# Fitting a nanobody to a C-type lysozyme inhibitor domain

The surface this nanobody covered was a proline-rich loop and the strands beside it, on a C-type lysozyme inhibitor domain-containing protein from Enterobacterales. All structures and outcomes here were computed, with nothing measured in a lab.

The target: MKQLFTVALVLLAGSASAATEGINFKYQKHYTCSWLFTSPPSQAPDLYTAVNPNSGAMTLQRPGAQVYYAKKVTEDIWEEINPTPGQDAEDIRVRSDGVLDTYQGNTKISECIEVE

The starting nanobody: EVQLLESGGGLVQPGGSLRLSCAASGFRLRYYVMSWVRQAPGKGPEWVSGIIGISGRTYYARSVKGRFTISRDNSKNTLYLQMNSLRAEDTAVYYCARALPGYYGSDDGYNYDYRGQGTLVTVSS

The two are predicted to dock like this:
């Protein structure tokens, strides 16, 4: 499995840890997501986020994976804090229409829309 | 309860056109990757086309690109496949399918948690 499989490992959750465990923080937003690196495209696990008002950092989690964090680096872009060694950081880009894109390096890996 | 109901199949001549519909209930199409998958007699399933996310970006198998168009109407919660320039090799049962959320592993398989009963398309003189 090529770069696309390596990209998917950013979630670090195997089949057993993909059980319906709860989200380990109080989230503010809930997104449904599509993986863009598969052919054909596939459904990603949902993404839950919150922004800490004191630090400005974003907390993120997909069910079955570890919580991770990103810091705001531009108006639209957050960069993952302490990314997994050996993998590119997962950057978050929020578009003006509210869609949330995730990137590893220059590769867009998912596209997410907020659940109302 | 999630349900998918395909319709619009039938007998059509080579070079003809047909529009398939898939009425979805129990979930909103706009939140899921949706695909059309077909199965010809004696063959395994073949992915035909998919549509993703709020962007509505569309994807096609090489065998149908330029001839088929996937679309959706979110207000009717209905997925469509416009099939043009039909060929005998397009004869198959067509299913609409909802992609199973999950972590993509080392396997190159694609998973669907729901599909409809299918609608038969026959392209024949």

Numbering runs sequentially along each chain, with no antibody scheme. All three of the nanobody's binding loops, CDR1 to CDR3, met the target between Phe37 and Pro45, while CDR1 and CDR2 also reached the strand carrying the target's Glu111 and Ile113. Each step mutated the current lead, the best design so far, and was compared with it.

## Step 1: Y32S + S55Y

Tyr32 in CDR1 rested against the target's Gln43, and Ser55 in CDR2 hydrogen-bonded to its Glu111. The variant seemed, in the prediction, to bind less strongly than the current lead. It had no reliable pose. Lost packing at 32 or crowding at 55 could have been responsible, and both mutations were dropped.

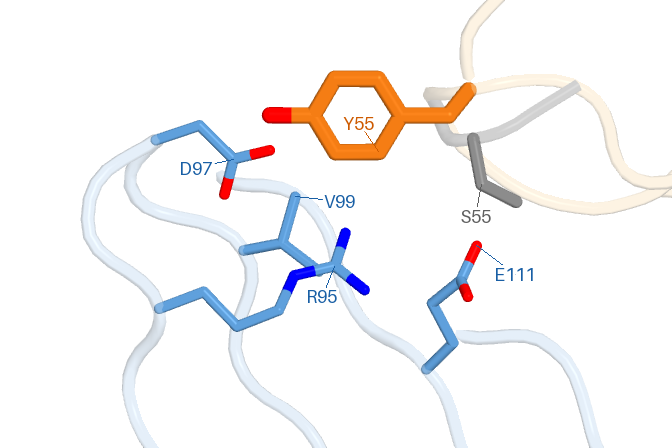
S55Y overlaid on the earlier pose, with the old side chain gray, the new one orange, and target Arg95, Asp97, Val99 and Glu111 blue. Here and below, any dashes link polar atoms that lie close in one sampled model; a bond that most other predictions lack is treated as absent in the text.

## Step 2: Y103S

Tyr103 in CDR3 lay against the target's Pro45, Arg62 and Ala65 and hydrogen-bonded to its backbone at Arg62, Pro63 and Ala65. Of the two designs, the better predicted binder was the current lead. The variant could not be placed with confidence, probably because serine is too short to replace either the ring's packing or its distant hydroxyl.

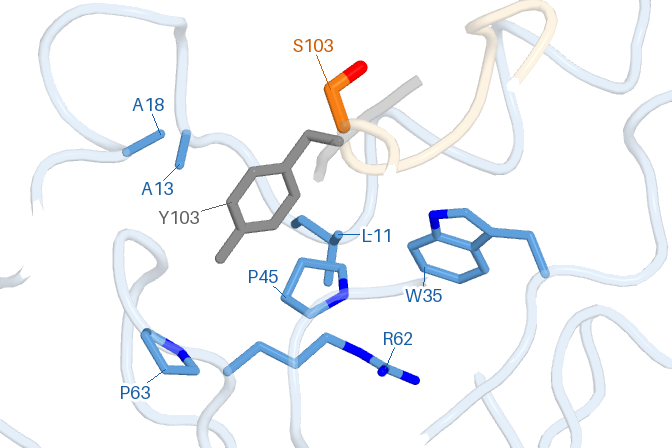
Y103S overlaid on the earlier pose, near target Trp35, Pro45, Arg62 and Pro63.

## Step 3: L100A + Y104F

In CDR3, Leu100 grazed the target's Gln43 and Tyr104 leaned on its Phe37. Under these mutations, predicted affinity went up, and the variant became the current lead. Ala100 still grazed Gln43, Phe104 moved to the target's Gln3, and the binder's Tyr103 lost its bond to target Ala65. These contacts did not explain the gain.

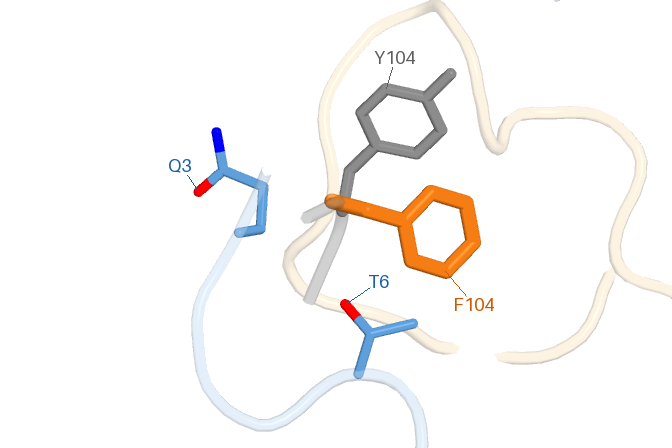
Y104F near target Gln3 and Thr6, with the earlier binder overlaid on the variant's pose.

## Step 4: S55T

The binder's Ser55 now hydrogen-bonded to the target's Glu111 through both backbone and side chain. In silico, S55T lowered affinity sharply, and it was set aside. No dependable pose emerged. Threonine keeps the hydroxyl, so its extra methyl may have been awkward in this particular design.

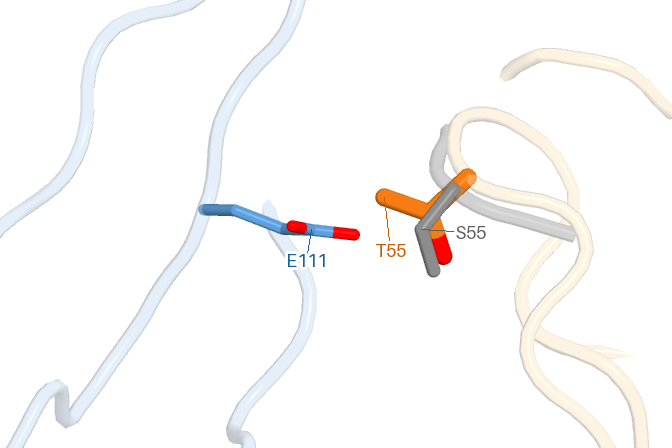
S55T overlaid on the earlier pose, beside target Glu111.

## Step 5: F104Y

The binder's Phe104 sat against the target's Gln3. Consider F104Y, which restored the hydroxyl: it greatly improved predicted binding and was carried forward. Tyr104 settled on the target's Ser42. The binder's Tyr103 gained packing with target Trp35, its Ser106 with target Phe37, and its Tyr110 bonded to the backbone of target Pro41. Meanwhile, binder Val33 and Tyr103 let go of target Pro41 and Ala65, respectively.

The hydroxyl plausibly favored this more polar spot and helped seat CDR3. The current lead now differed from the start only by L100A, suggesting that alanine had supplied the earlier gain.

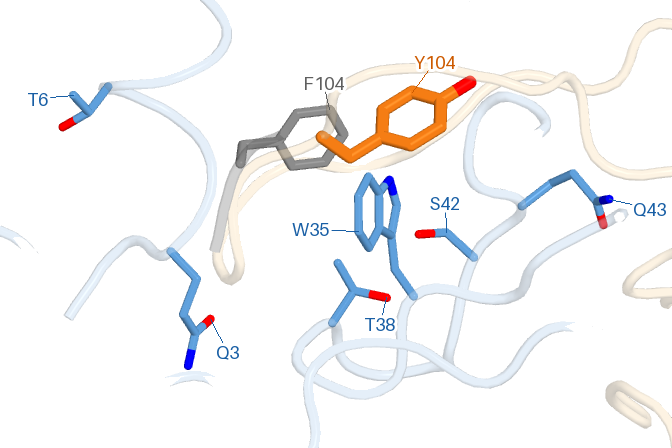
F104Y among target Gln3, Trp35, Ser42 and Gln43.

## Step 6: Y31K + P101Q

Tyr31 in CDR1 covered the target's Thr32, Ile113 and Val115, with backbone hydrogen bonds to Thr32 and Gln43. Pro101 in CDR3 also touched Gln43. The modelled variant appeared to bind far less strongly than the current lead and had no clear pose. Lysine probably suited that largely nonpolar patch poorly, and losing proline may have loosened CDR3.

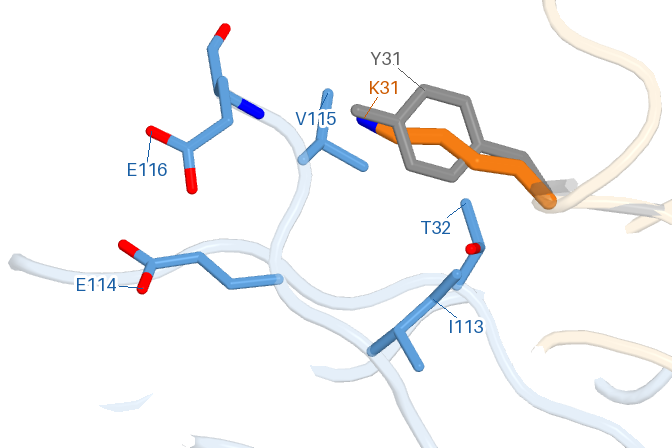
Y31K overlaid on the earlier pose, near target Thr32, Ile113 and Val115.

## Step 7: Y31W + I52F

The binder's Tyr31 occupied that same patch, while Ile52 in CDR2 pressed on the target's Pro41. Between variant and current lead, the prediction favored the lead by a wide margin. The variant's placement was uncertain. Both replacements are hydrophobic but bulkier, so either may have outgrown its space.

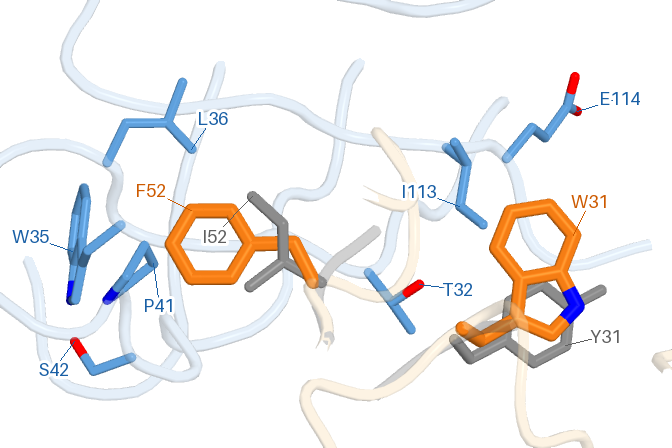
Y31W + I52F overlaid on the earlier pose, near target Thr32, Pro41 and Ile113.

## Step 8: Y31N + S55L

The binder's Tyr31 spanned target Thr32, Ile113 and Val115, whereas its Ser55 now only brushed target Glu111. With these mutations, computed affinity fell steeply, and no trustworthy pose remained. Asparagine likely covered too little of the patch, and leucine may have been unwelcome beside a carboxylate, but their effects could not be separated.

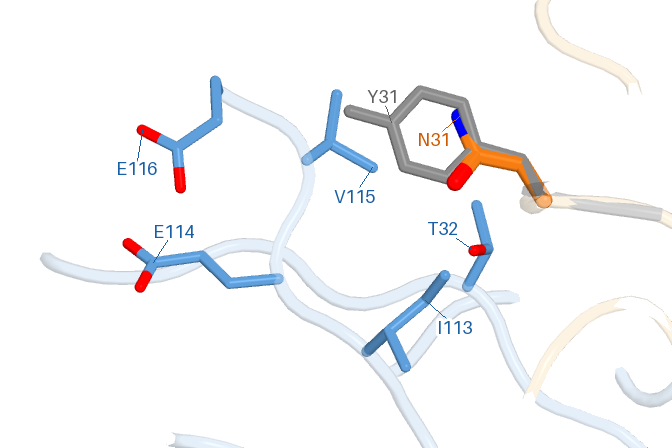
Y31N overlaid on the earlier pose, near target Thr32, Ile113 and Val115.

## Step 9: S55T

This mutation returned on a binder carrying Tyr104, with Ser55 just skimming the target's Glu111. In silico, it cut affinity substantially. Thr55 also skimmed Glu111, but the pose shifted, and the binder's Tyr103, Ser106 and Tyr110 lost their respective contacts with target Trp35, Phe37 and Pro41. A small CDR2 change apparently disturbed CDR3's seating.

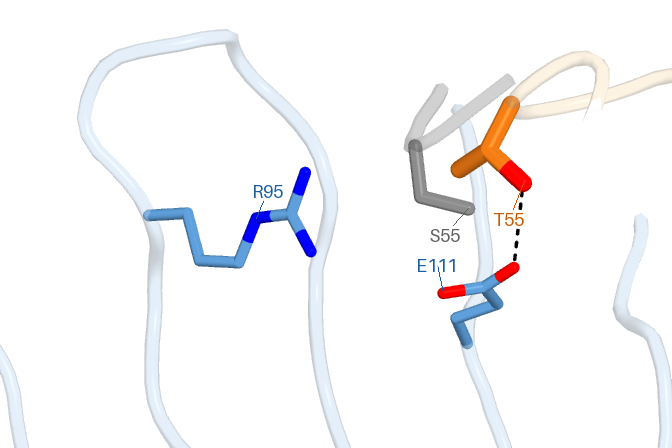
S55T beside target Arg95 and Glu111.

## Step 10: I52P + Y110N

The binder's Ile52 met target Pro41, while Tyr110 in CDR3 lay against target Pro40 and Ser42 and bonded to Pro41's backbone. This pair made modelled binding much worse, leaving no convincing pose. Proline may have distorted CDR2, and asparagine offers no ring to lay against the target's prolines.

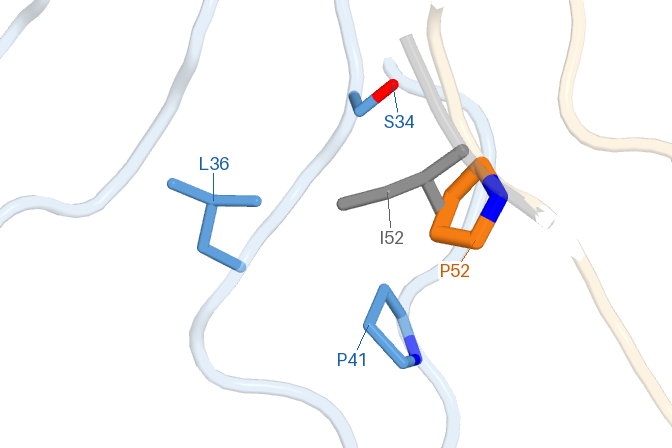
I52P overlaid on the earlier pose, near target Ser34, Leu36 and Pro41.

## Step 11: A100T + Y104S

The binder's Ala100 lightly touched target Gln43, and its Tyr104 rested on target Ser42. As predicted binding went, the variant seemed far weaker than the current lead. Thr100 kept the light touch, but Ser104 only grazed target Thr6. Packing against the target's Trp35 and Phe37 was lost, although binder Ser55 regained its bond to target Glu111. A hydroxyl without the ring was probably insufficient at 104, though Thr100 may have contributed.

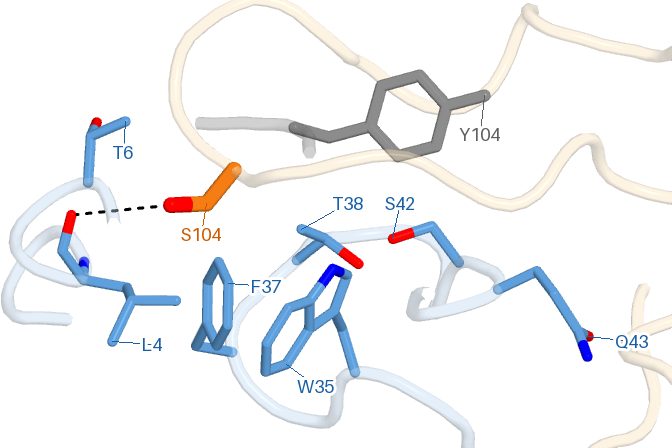
Y104S among target Thr6, Trp35, Phe37 and Ser42.

## Step 12: R30E + Y32F

In CDR1, Arg30 scarcely reached the target's Ile113, and Tyr32 sat against its Gln43. Of the two designs, the current lead was by far the better predicted binder. Glu30 and Phe32 kept those contacts, yet CDR3 rearranged: Tyr103 traded target Trp35 for Ala65, Tyr104 traded target Ser42 for Phe37, and Ser106 left Phe37. The charge reversal or the missing hydroxyl may have acted indirectly, since the local contacts offered no explanation.

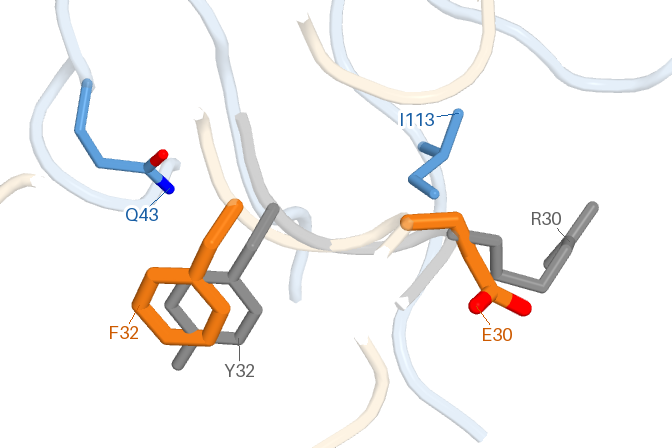
R30E + Y32F beside target Gln43 and Ile113.

## Step 13: V33S

Val33 in CDR1 nestled against the target's Ser42, and its backbone bonded to target Gln43. Under V33S, expected affinity dropped heavily, and the pose was unresolved. Serine can make the same backbone bond, so valine's branched, nonpolar side chain was probably what mattered.

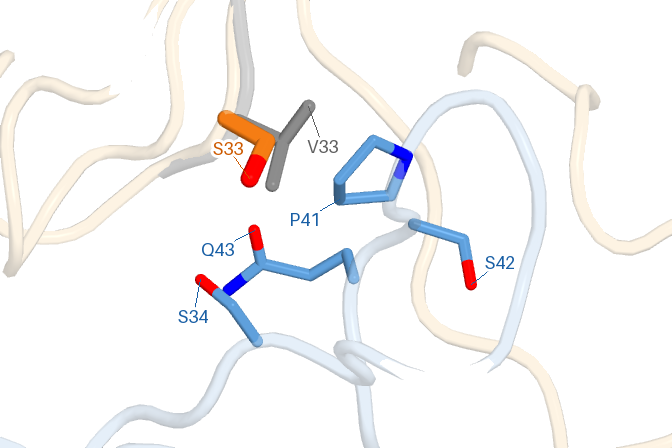
V33S overlaid on the earlier pose, near target Ser34, Pro41, Ser42 and Gln43.

## Step 14: S55T + D107G

In the current lead, unchanged since step 5, Ser55 brushed target Glu111, and Asp107 in CDR3 had no consistent target contact. In silico, the pair raised affinity, and both mutations were kept. Thr55 still brushed Glu111, and Gly107 just reached target Thr38 and Ser39. The binder's Tyr110 lost its bond to target Pro41 and its packing against Ser42.

S55T alone had fared badly on the same lead, so D107G made the difference, at least alongside Thr55. Glycine may have relaxed the loop or removed an unfavorable charge.

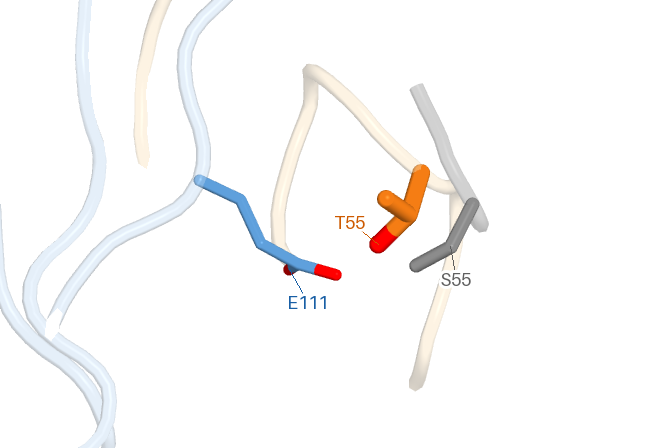
S55T beside target Glu111.

## Step 15: T55S + D108N

The binder's Thr55 made glancing contact with target Glu111, as did its CDR3 residue Asp108 with target Thr38 and Ser39. This pair worsened predicted binding and was dropped. Ser55 stayed at Glu111's edge, while Asn108 found no steady partner. The pose shifted, with binder Ile54 moving from target Cys33 to Glu111 and binder Tyr110 recovering the contacts it had just lost. Either mutation could have caused the decline.

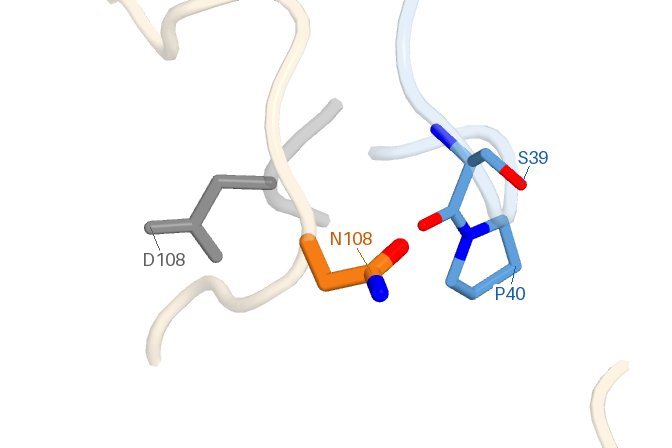
D108N near target Ser39 and Pro40.

## Step 16: Y59I

Tyr59 in CDR2 lay against the target's Pro41. The Y59I variant appeared, by computation, to bind much less strongly than the current lead, and it lacked a reliable pose. Aromatic faces pair well with proline rings, and isoleucine probably could not reproduce that fit.

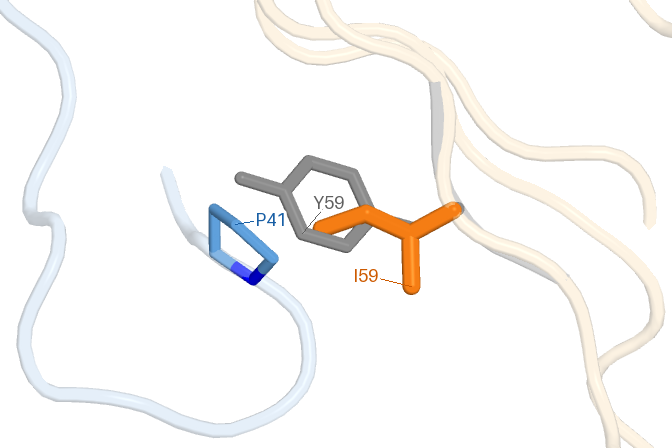
Y59I overlaid on the earlier pose, beside target Pro41.

## The final design: S55T + L100A + D107G

The best design came from step 14 and was predicted to bind far better than the start.

Its sequence: EVQLLESGGGLVQPGGSLRLSCAASGFRLRYYVMSWVRQAPGKGPEWVSGIIGITGRTYYARSVKGRFTISRDNSKNTLYLQMNSLRAEDTAVYYCARAAPGYYGSGDGYNYDYRGQGTLVTVSS

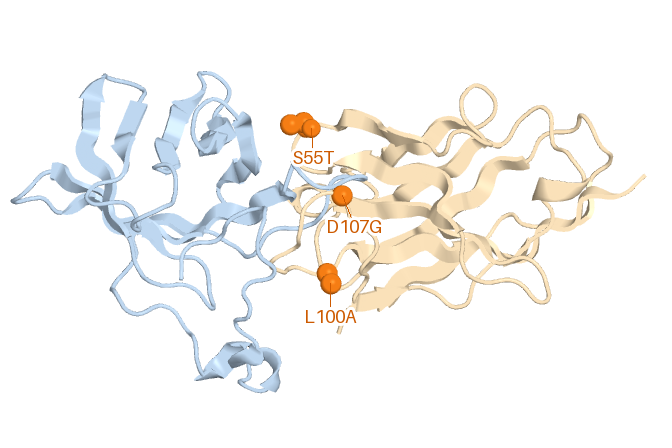
The final complex, with the target pale blue, the binder pale orange, and the side chains changed by S55T + L100A + D107G as orange spheres.

## What this target wants

The predictions favored a binder that wrapped the target's Pro40 to Gln43 loop in aromatic and nonpolar side chains. The binder's framework Trp47 and its Tyr110 met Pro40, its Ile52 and Tyr59 met Pro41, and its Val33 met Ser42. Its Tyr32 and Pro101 flanked Gln43, which also hydrogen-bonded to the binder's backbone at positions 31, 33 and 102. Nearby, binder Tyr31 and Ile54 covered the strand around target Ile113.

Single mutations gave the clearest support for the binder's Val33, Tyr59, Tyr103 and Tyr104, including the hydroxyl at 104. Tyr31 also looked worth keeping, though it was only changed in pairs. At the margins, the predictions favored small CDR3 residues, Ala100 and Gly107, and a small hydroxyl-bearing residue at 55, where threonine did well only alongside Gly107. They argued against stripping interface rings, adding bulk to already packed positions, and assuming that a lightly touching residue is free to change.